# Recognition of a bacterial acylphosphatase by a helical minibinder

The binder covered a patch of bacterial acylphosphatase where two loops met a helix and neighboring strands. The loops offered tryptophan, histidine and leucine side chains for packing, while an arginine and two lysines supplied positive charge. The 74-residue minibinder approached this surface with its second and third helices.

Target sequence: MRCFVAGKVQGVWYRASAKKEAVRLGISGWARNLKDGRVEIFACGDVDKLDLFYAWIKKGPHLARVQEHSREDLPWQDYQGFDSF

Starting binder: SAKEELLAEVEEALEIIEKGEANLEEMFEKMMEKSKRYKALEKASPDDKIVKKILKLIDKIGDKWDELEDEANQ

All structures and binding effects described here were model predictions, and experiments might show otherwise. Each variant was built on and compared with the template, meaning the best design up to that point. Substitutions always refer to the binder.

## 1. Asp59Gln/Gly62Ile/Asn73Ser

Asp59Gln/Gly62Ile/Asn73Ser was evaluated for its effect on binding, and the prediction was unfavorable. In the template, Asp59 formed a salt bridge with target Lys8, Gly62 grazed target Gly11 and Trp13, and Asn73 engaged target Ser84 and Phe85. The variant could not be placed reliably, so lost polar contacts and crowding by isoleucine were only possible explanations.

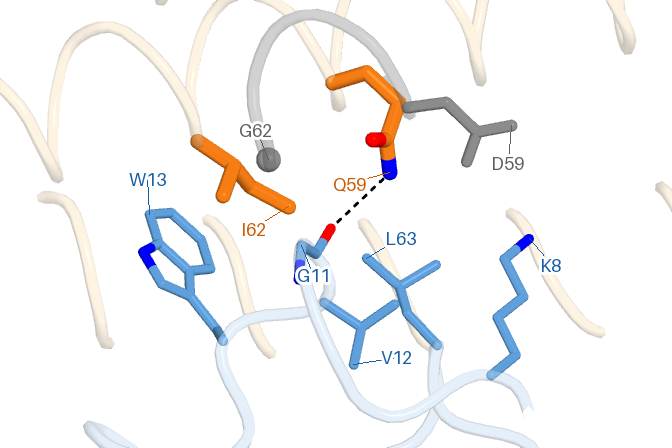
Gly62Ile and Asp59Gln near target Lys8, Gly11 and Trp13, with old side chains gray, new ones orange and target residues blue. Throughout, dashed lines are the polar contacts of just the one model drawn; a bond that most other predictions lack is treated as absent in the text.

## 2. Glu29Ser/Asp66Gln

Checked in silico, Glu29Ser/Asp66Gln looked like a severe downgrade. Binder Asp66 had paired with target Arg15 and hydrogen-bonded to target Asn33 and the Gly11 backbone, while binder Glu29 had paired with target Lys20. No dependable binding mode remained, plausibly because two charges complementary to the target had disappeared together.

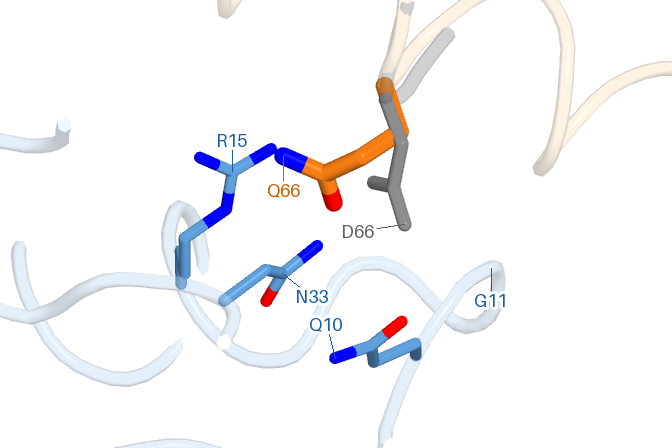
Asp66Gln, laid onto the template's pose, with target Gln10, Gly11, Arg15 and Asn33.

## 3. Glu29Asp/Ser35Ala

Modeling suggested that, upon Glu29Asp/Ser35Ala, the binder gained affinity. The shorter aspartate preserved the salt bridge to target Lys20, and alanine, like serine, rested against target Leu63. Binder Ile58 also came into contact with target Trp13. A methyl group may have suited the nonpolar leucine better than a hydroxyl did, although neither substitution was tested alone. This variant became the template.

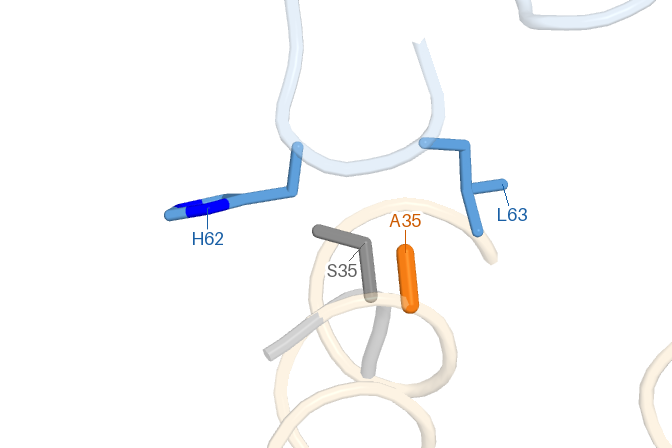
Ser35Ala beside target His62 and Leu63.

## 4. Met32Thr/Asp59Lys

According to the prediction, Met32Thr/Asp59Lys made the binder worse at holding the target. Methionine had reached target Trp13, whereas the shorter threonine found no lasting partner. At binder position 59, a salt bridge with target Lys8 gave way to two neighboring positive charges. Lost packing and repulsion could each have contributed.

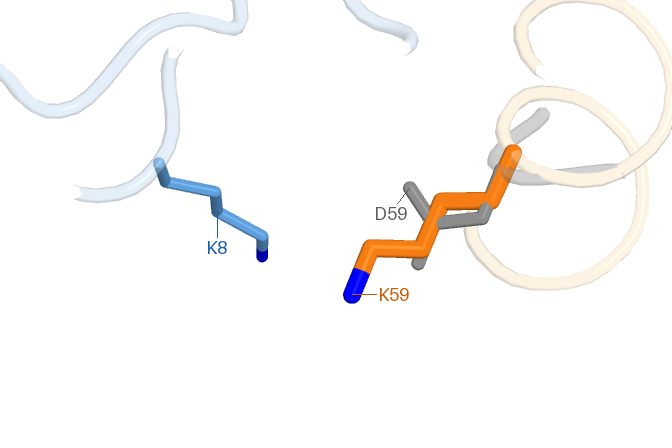
Asp59Lys beside target Lys8.

## 5. Ile58Tyr/Asp70Gln

Calculations indicated that Ile58Tyr/Asp70Gln disfavored complex formation. Tyrosine kept the contact with target Trp13 and extended to Leu63, but glutamine gave up the salt bridge to target Arg15. Binder Glu69 and Asn73 also lost their packing against target Arg15 and Phe85, respectively. Loosening at the end of the third helix may have outweighed any benefit from the ring.

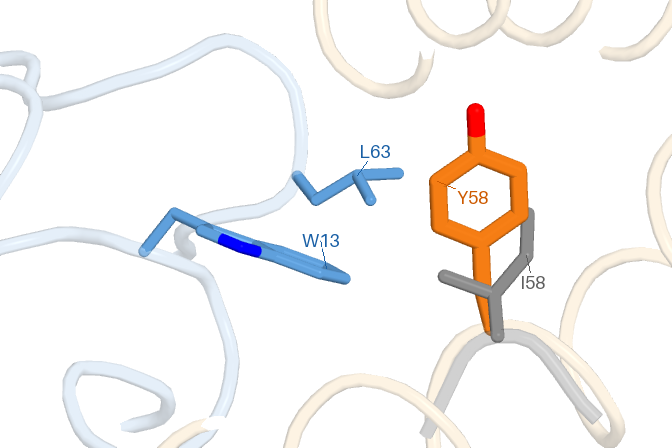
Ile58Tyr with target Trp13 and Leu63.

## 6. Asp59Gly/Asp66Phe

Asp59Gly/Asp66Phe was predicted to give a worse binder. Glycine dropped the salt bridge to target Lys8, and phenylalanine exchanged a polar network for packing against target Arg15, Ala16, Lys19 and Ser84. The binder shifted, bringing its Glu42 to target Lys8 but separating its Glu69 from target Arg15. The new contacts apparently did not repay the lost ones.

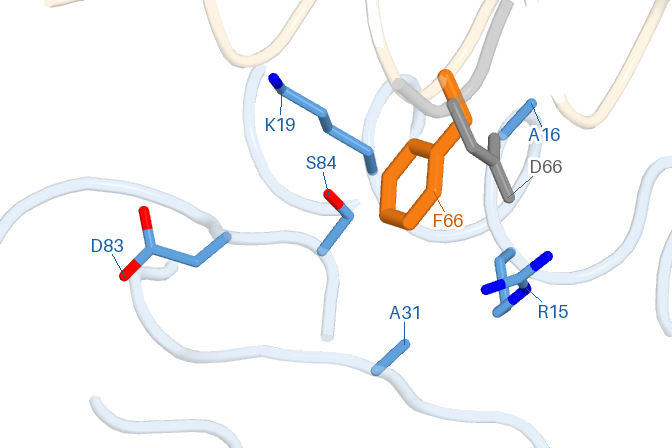
Asp66Phe, with the old binder laid onto the new pose, near target Arg15, Ala16, Lys19 and Ser84.

## 7. Met32Glu/Ile58Phe

When Met32Glu/Ile58Phe was evaluated, its predicted effect on binding was strongly favorable. Methionine had simply leaned on target Trp13. Glutamate kept that packing, touched target Pro61, and hydrogen-bonded to Trp13 and to both the side chain and backbone of target His62. Phenylalanine spanned target Trp13 and Leu63, where isoleucine had met only the former. Binder Trp65 gained contact with target Ala16, while binder Ile61 left Trp13.

The pair probably satisfied both the polar groups and the nonpolar faces of these loops, though the credit could not be divided. Both substitutions were carried forward.

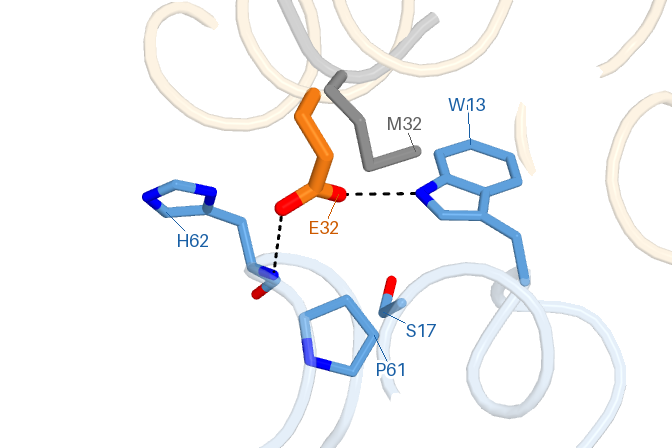
Met32Glu among target Trp13, Ser17, Pro61 and His62.

## 8. Gly62Thr/Asp70Phe

In silico, Gly62Thr/Asp70Phe appeared to be a major downgrade. No reliable complex emerged. Binder Gly62 had lain close to target Gly11 and Trp13, where a branched side chain may not have fitted, and phenylalanine could not reproduce the salt bridge from binder Asp70 to target Arg15.

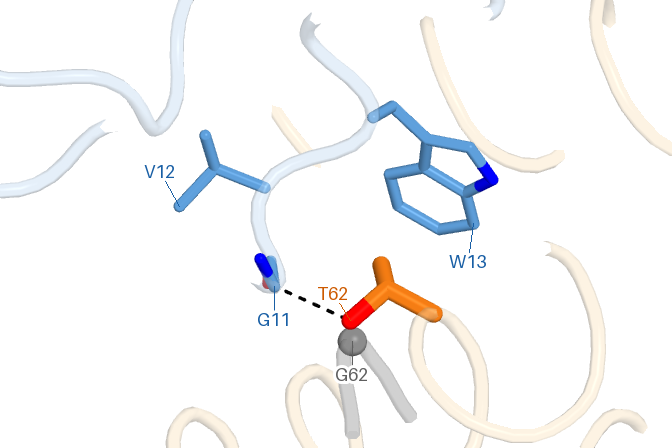
Gly62Thr beside target Gly11, Val12 and Trp13.

## 9. Phe28Glu/Lys36Asn

With Phe28Glu/Lys36Asn, modeling suggested that the binder roughly retained its affinity. Glutamate surrendered the ring's contact with target Trp13 but formed a hydrogen bond to target Ser17 and a salt bridge to Lys20. Asparagine, like lysine, lay against target His62, although binder Glu32 lost a hydrogen bond to that histidine. Gains and losses seemed to cancel, and the template was unchanged.

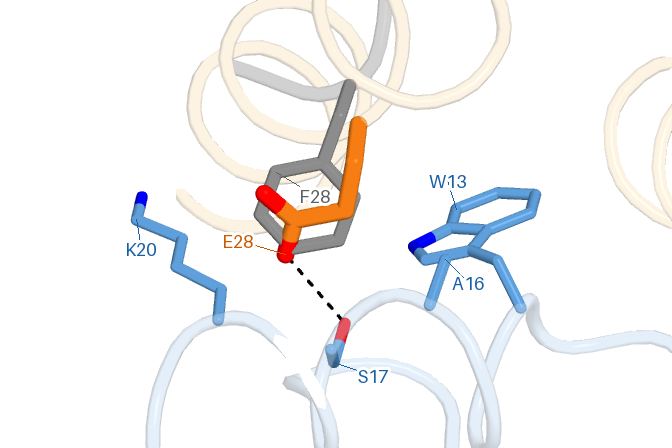
Phe28Glu with target Trp13, Ala16, Ser17 and Lys20.

## 10. Phe28Tyr/Leu55Glu

By prediction, Phe28Tyr/Leu55Glu left the binder about as good at holding the target. Tyrosine preserved the packing against target Trp13, Ala16, Ser17 and Lys20 and added a hydrogen bond to Ser17. Binder position 55 only brushed target Lys8 with either side chain. The new bond may have done little more than replace one to water, and neither substitution was kept.

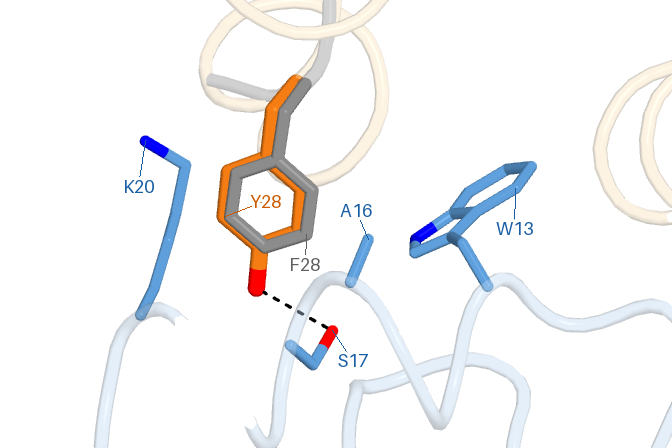
Phe28Tyr with target Trp13, Ala16, Ser17 and Lys20.

## 11. Ala35Thr/Lys36Ser

Calculations indicated that Ala35Thr/Lys36Ser strongly disfavored complex formation. Threonine touched target His62 in addition to Leu63, and serine maintained the lysine's contact with His62. The larger change was at binder Glu32, which abandoned target Trp13 and Pro61 and paired with target Lys20. The substitutions thus seemed to act indirectly, by displacing a well-connected neighbor.

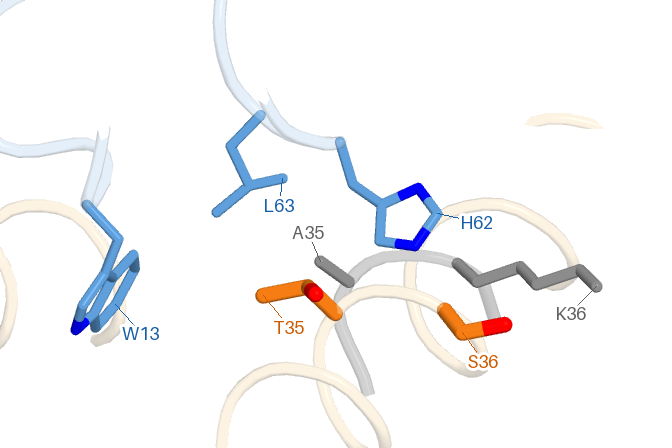
Ala35Thr and Lys36Ser near target Trp13, His62 and Leu63.

## 12. Asp29Thr/Asp66Arg

Asp29Thr/Asp66Arg was predicted to give a far worse binder. Threonine removed the charge that had paired with target Lys20, and arginine put a long cation where aspartate had linked target Gly11, Arg15 and Asn33. Repulsion from Arg15 was a reasonable inference, but the variant's placement was too uncertain to show it.

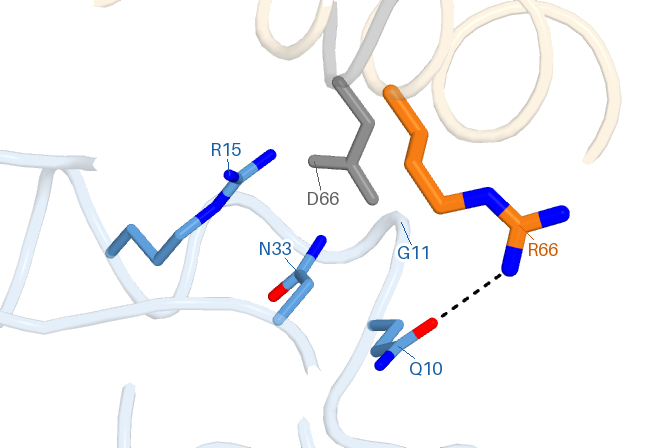
Asp66Arg with target Gln10, Gly11, Arg15 and Asn33.

## 13. Glu4Leu/Phe28Arg/Trp65Phe

Glu4Leu/Phe28Arg/Trp65Phe was assessed for binding, and the computed verdict was favorable. Arginine covered the same target residues as the ring it replaced and hydrogen-bonded to target Ser17, despite the nearby positive charge of target Lys20. The smaller Phe65 of the binder still met target Trp13 and Ala16, and binder Glu69 gained a hydrogen bond to the Ala16 backbone. Position 4, in the binder's first helix, had no persistent partner before or after. The contributions were not separable, and all three entered the template.

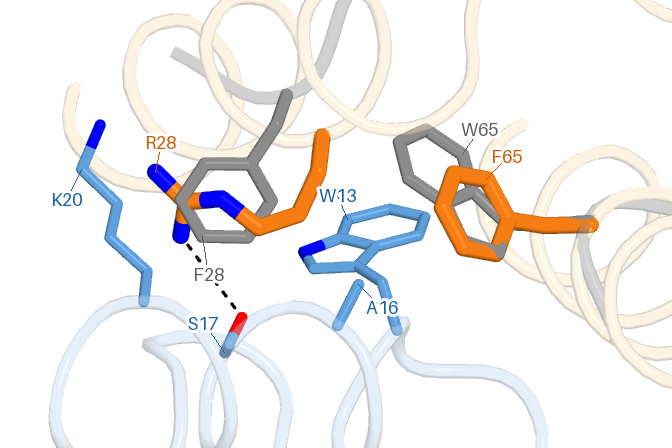
Phe28Arg and Trp65Phe with target Trp13, Ala16, Ser17 and Lys20.

## 14. Asp29Tyr/Glu32Trp

Examined in silico, Asp29Tyr/Glu32Trp looked like a steep downgrade. The two carboxylates had supplied the salt bridge to target Lys20 and the hydrogen bonds to target Trp13 and His62. Bulky neutral rings were presumably unable to take over those roles, and no trustworthy arrangement of the complex was found.

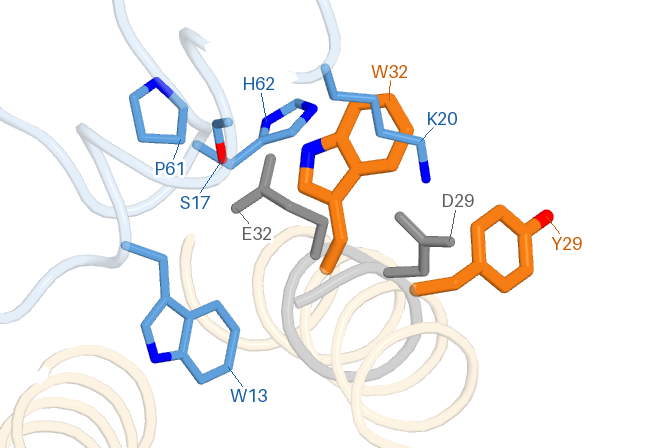
Glu32Trp and Asp29Tyr near target Trp13, Lys20 and His62.

## 15. Ala35Tyr/Glu69Arg

Modeling suggested that, upon Ala35Tyr/Glu69Arg, the binder lost much of its affinity. Its Ala35 had sat against target Leu63, and its Glu69 had linked target Arg15, Ala16 and Ser84. The variant had no well-defined position on the target. Crowding by tyrosine, charge reversal beside Arg15, or both could have been responsible.

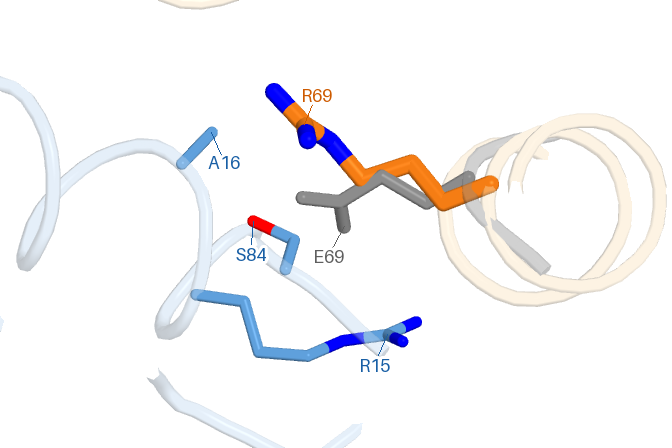
Glu69Arg, laid onto the template's pose, with target Arg15, Ala16 and Ser84.

## 16. Arg28Ala/Tyr38Arg/Glu69Ala

According to the prediction, Arg28Ala/Tyr38Arg/Glu69Ala made the binder far worse at holding the target. Its Ala28 reached only target Trp13, and its Ala69 lost the glutamate's salt bridge and hydrogen bonds. Arginine at position 38 still touched target Leu63. Binder Glu25 gained a salt bridge to target Lys19, but binder Asp59 lost its own to Lys8. Truncating two well-connected side chains was the likeliest cause.

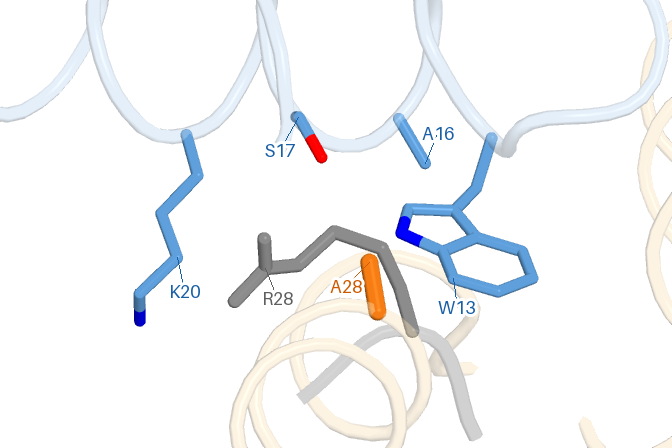
Arg28Ala with target Trp13, Ala16, Ser17 and Lys20.

## 17. Ala22Val/Lys49Pro

Calculations indicated that Ala22Val/Lys49Pro favored complex formation. Binder position 22 lay in a loop and position 49 in the third helix, and neither engaged the target consistently before or after substitution. The contacts did not explain the gain. Both substitutions were retained.

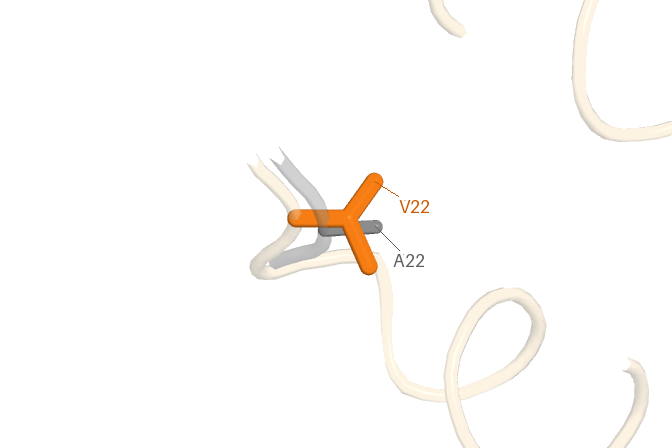
Ala22Val, with no target residue close enough to be drawn.

## The resulting design and the target's preferences

Variant 17 was the best design overall and was predicted to bind far better than the starting one. It carried Glu4Leu/Ala22Val/Phe28Arg/Glu29Asp/Met32Glu/Ser35Ala/Lys49Pro/Ile58Phe/Trp65Phe.

Final binder: SAKLELLAEVEEALEIIEKGEVNLEEMRDKMEEKAKRYKALEKASPDDPIVKKILKLFDKIGDKFDELEDEANQ

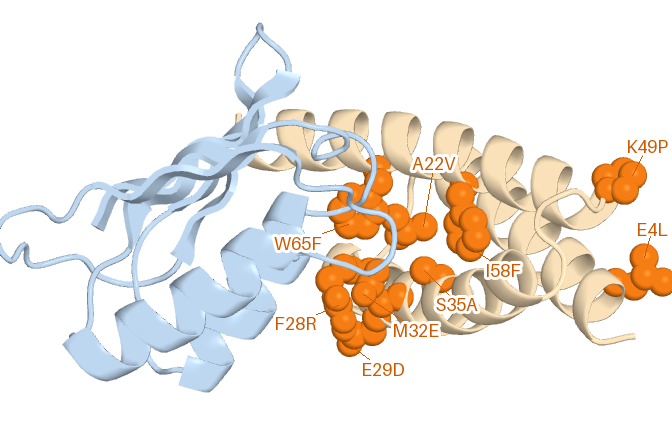
The final complex, with the target pale blue, the binder pale orange and side chains that differ from the start as orange spheres.

The predictions favored a binder that surrounded target Trp13 with both packing and hydrogen bonds. In the confidently modeled final interface, binder Met31, Phe58 and Phe65 supplied nonpolar surface, while Glu32 tied target Trp13 to His62. Binder position 28 accepted aromatic, acidic or basic side chains long enough to reach target Ser17 and Lys20.

Around this center, the predictions favored carboxylates opposite the target's cations: binder Asp29 facing Lys20, Asp59 facing Lys8, and Asp66, Glu69 and Asp70 gathered at Arg15. Small residues were preferred at binder Ala35 and Gly62. Because substitutions were always combined, these preferences remained inferences. The changes to avoid, on the computed evidence, were neutralizing or reversing those acids, replacing or displacing binder Glu32, cutting position 28 back to alanine, and adding bulk at positions 35 and 62.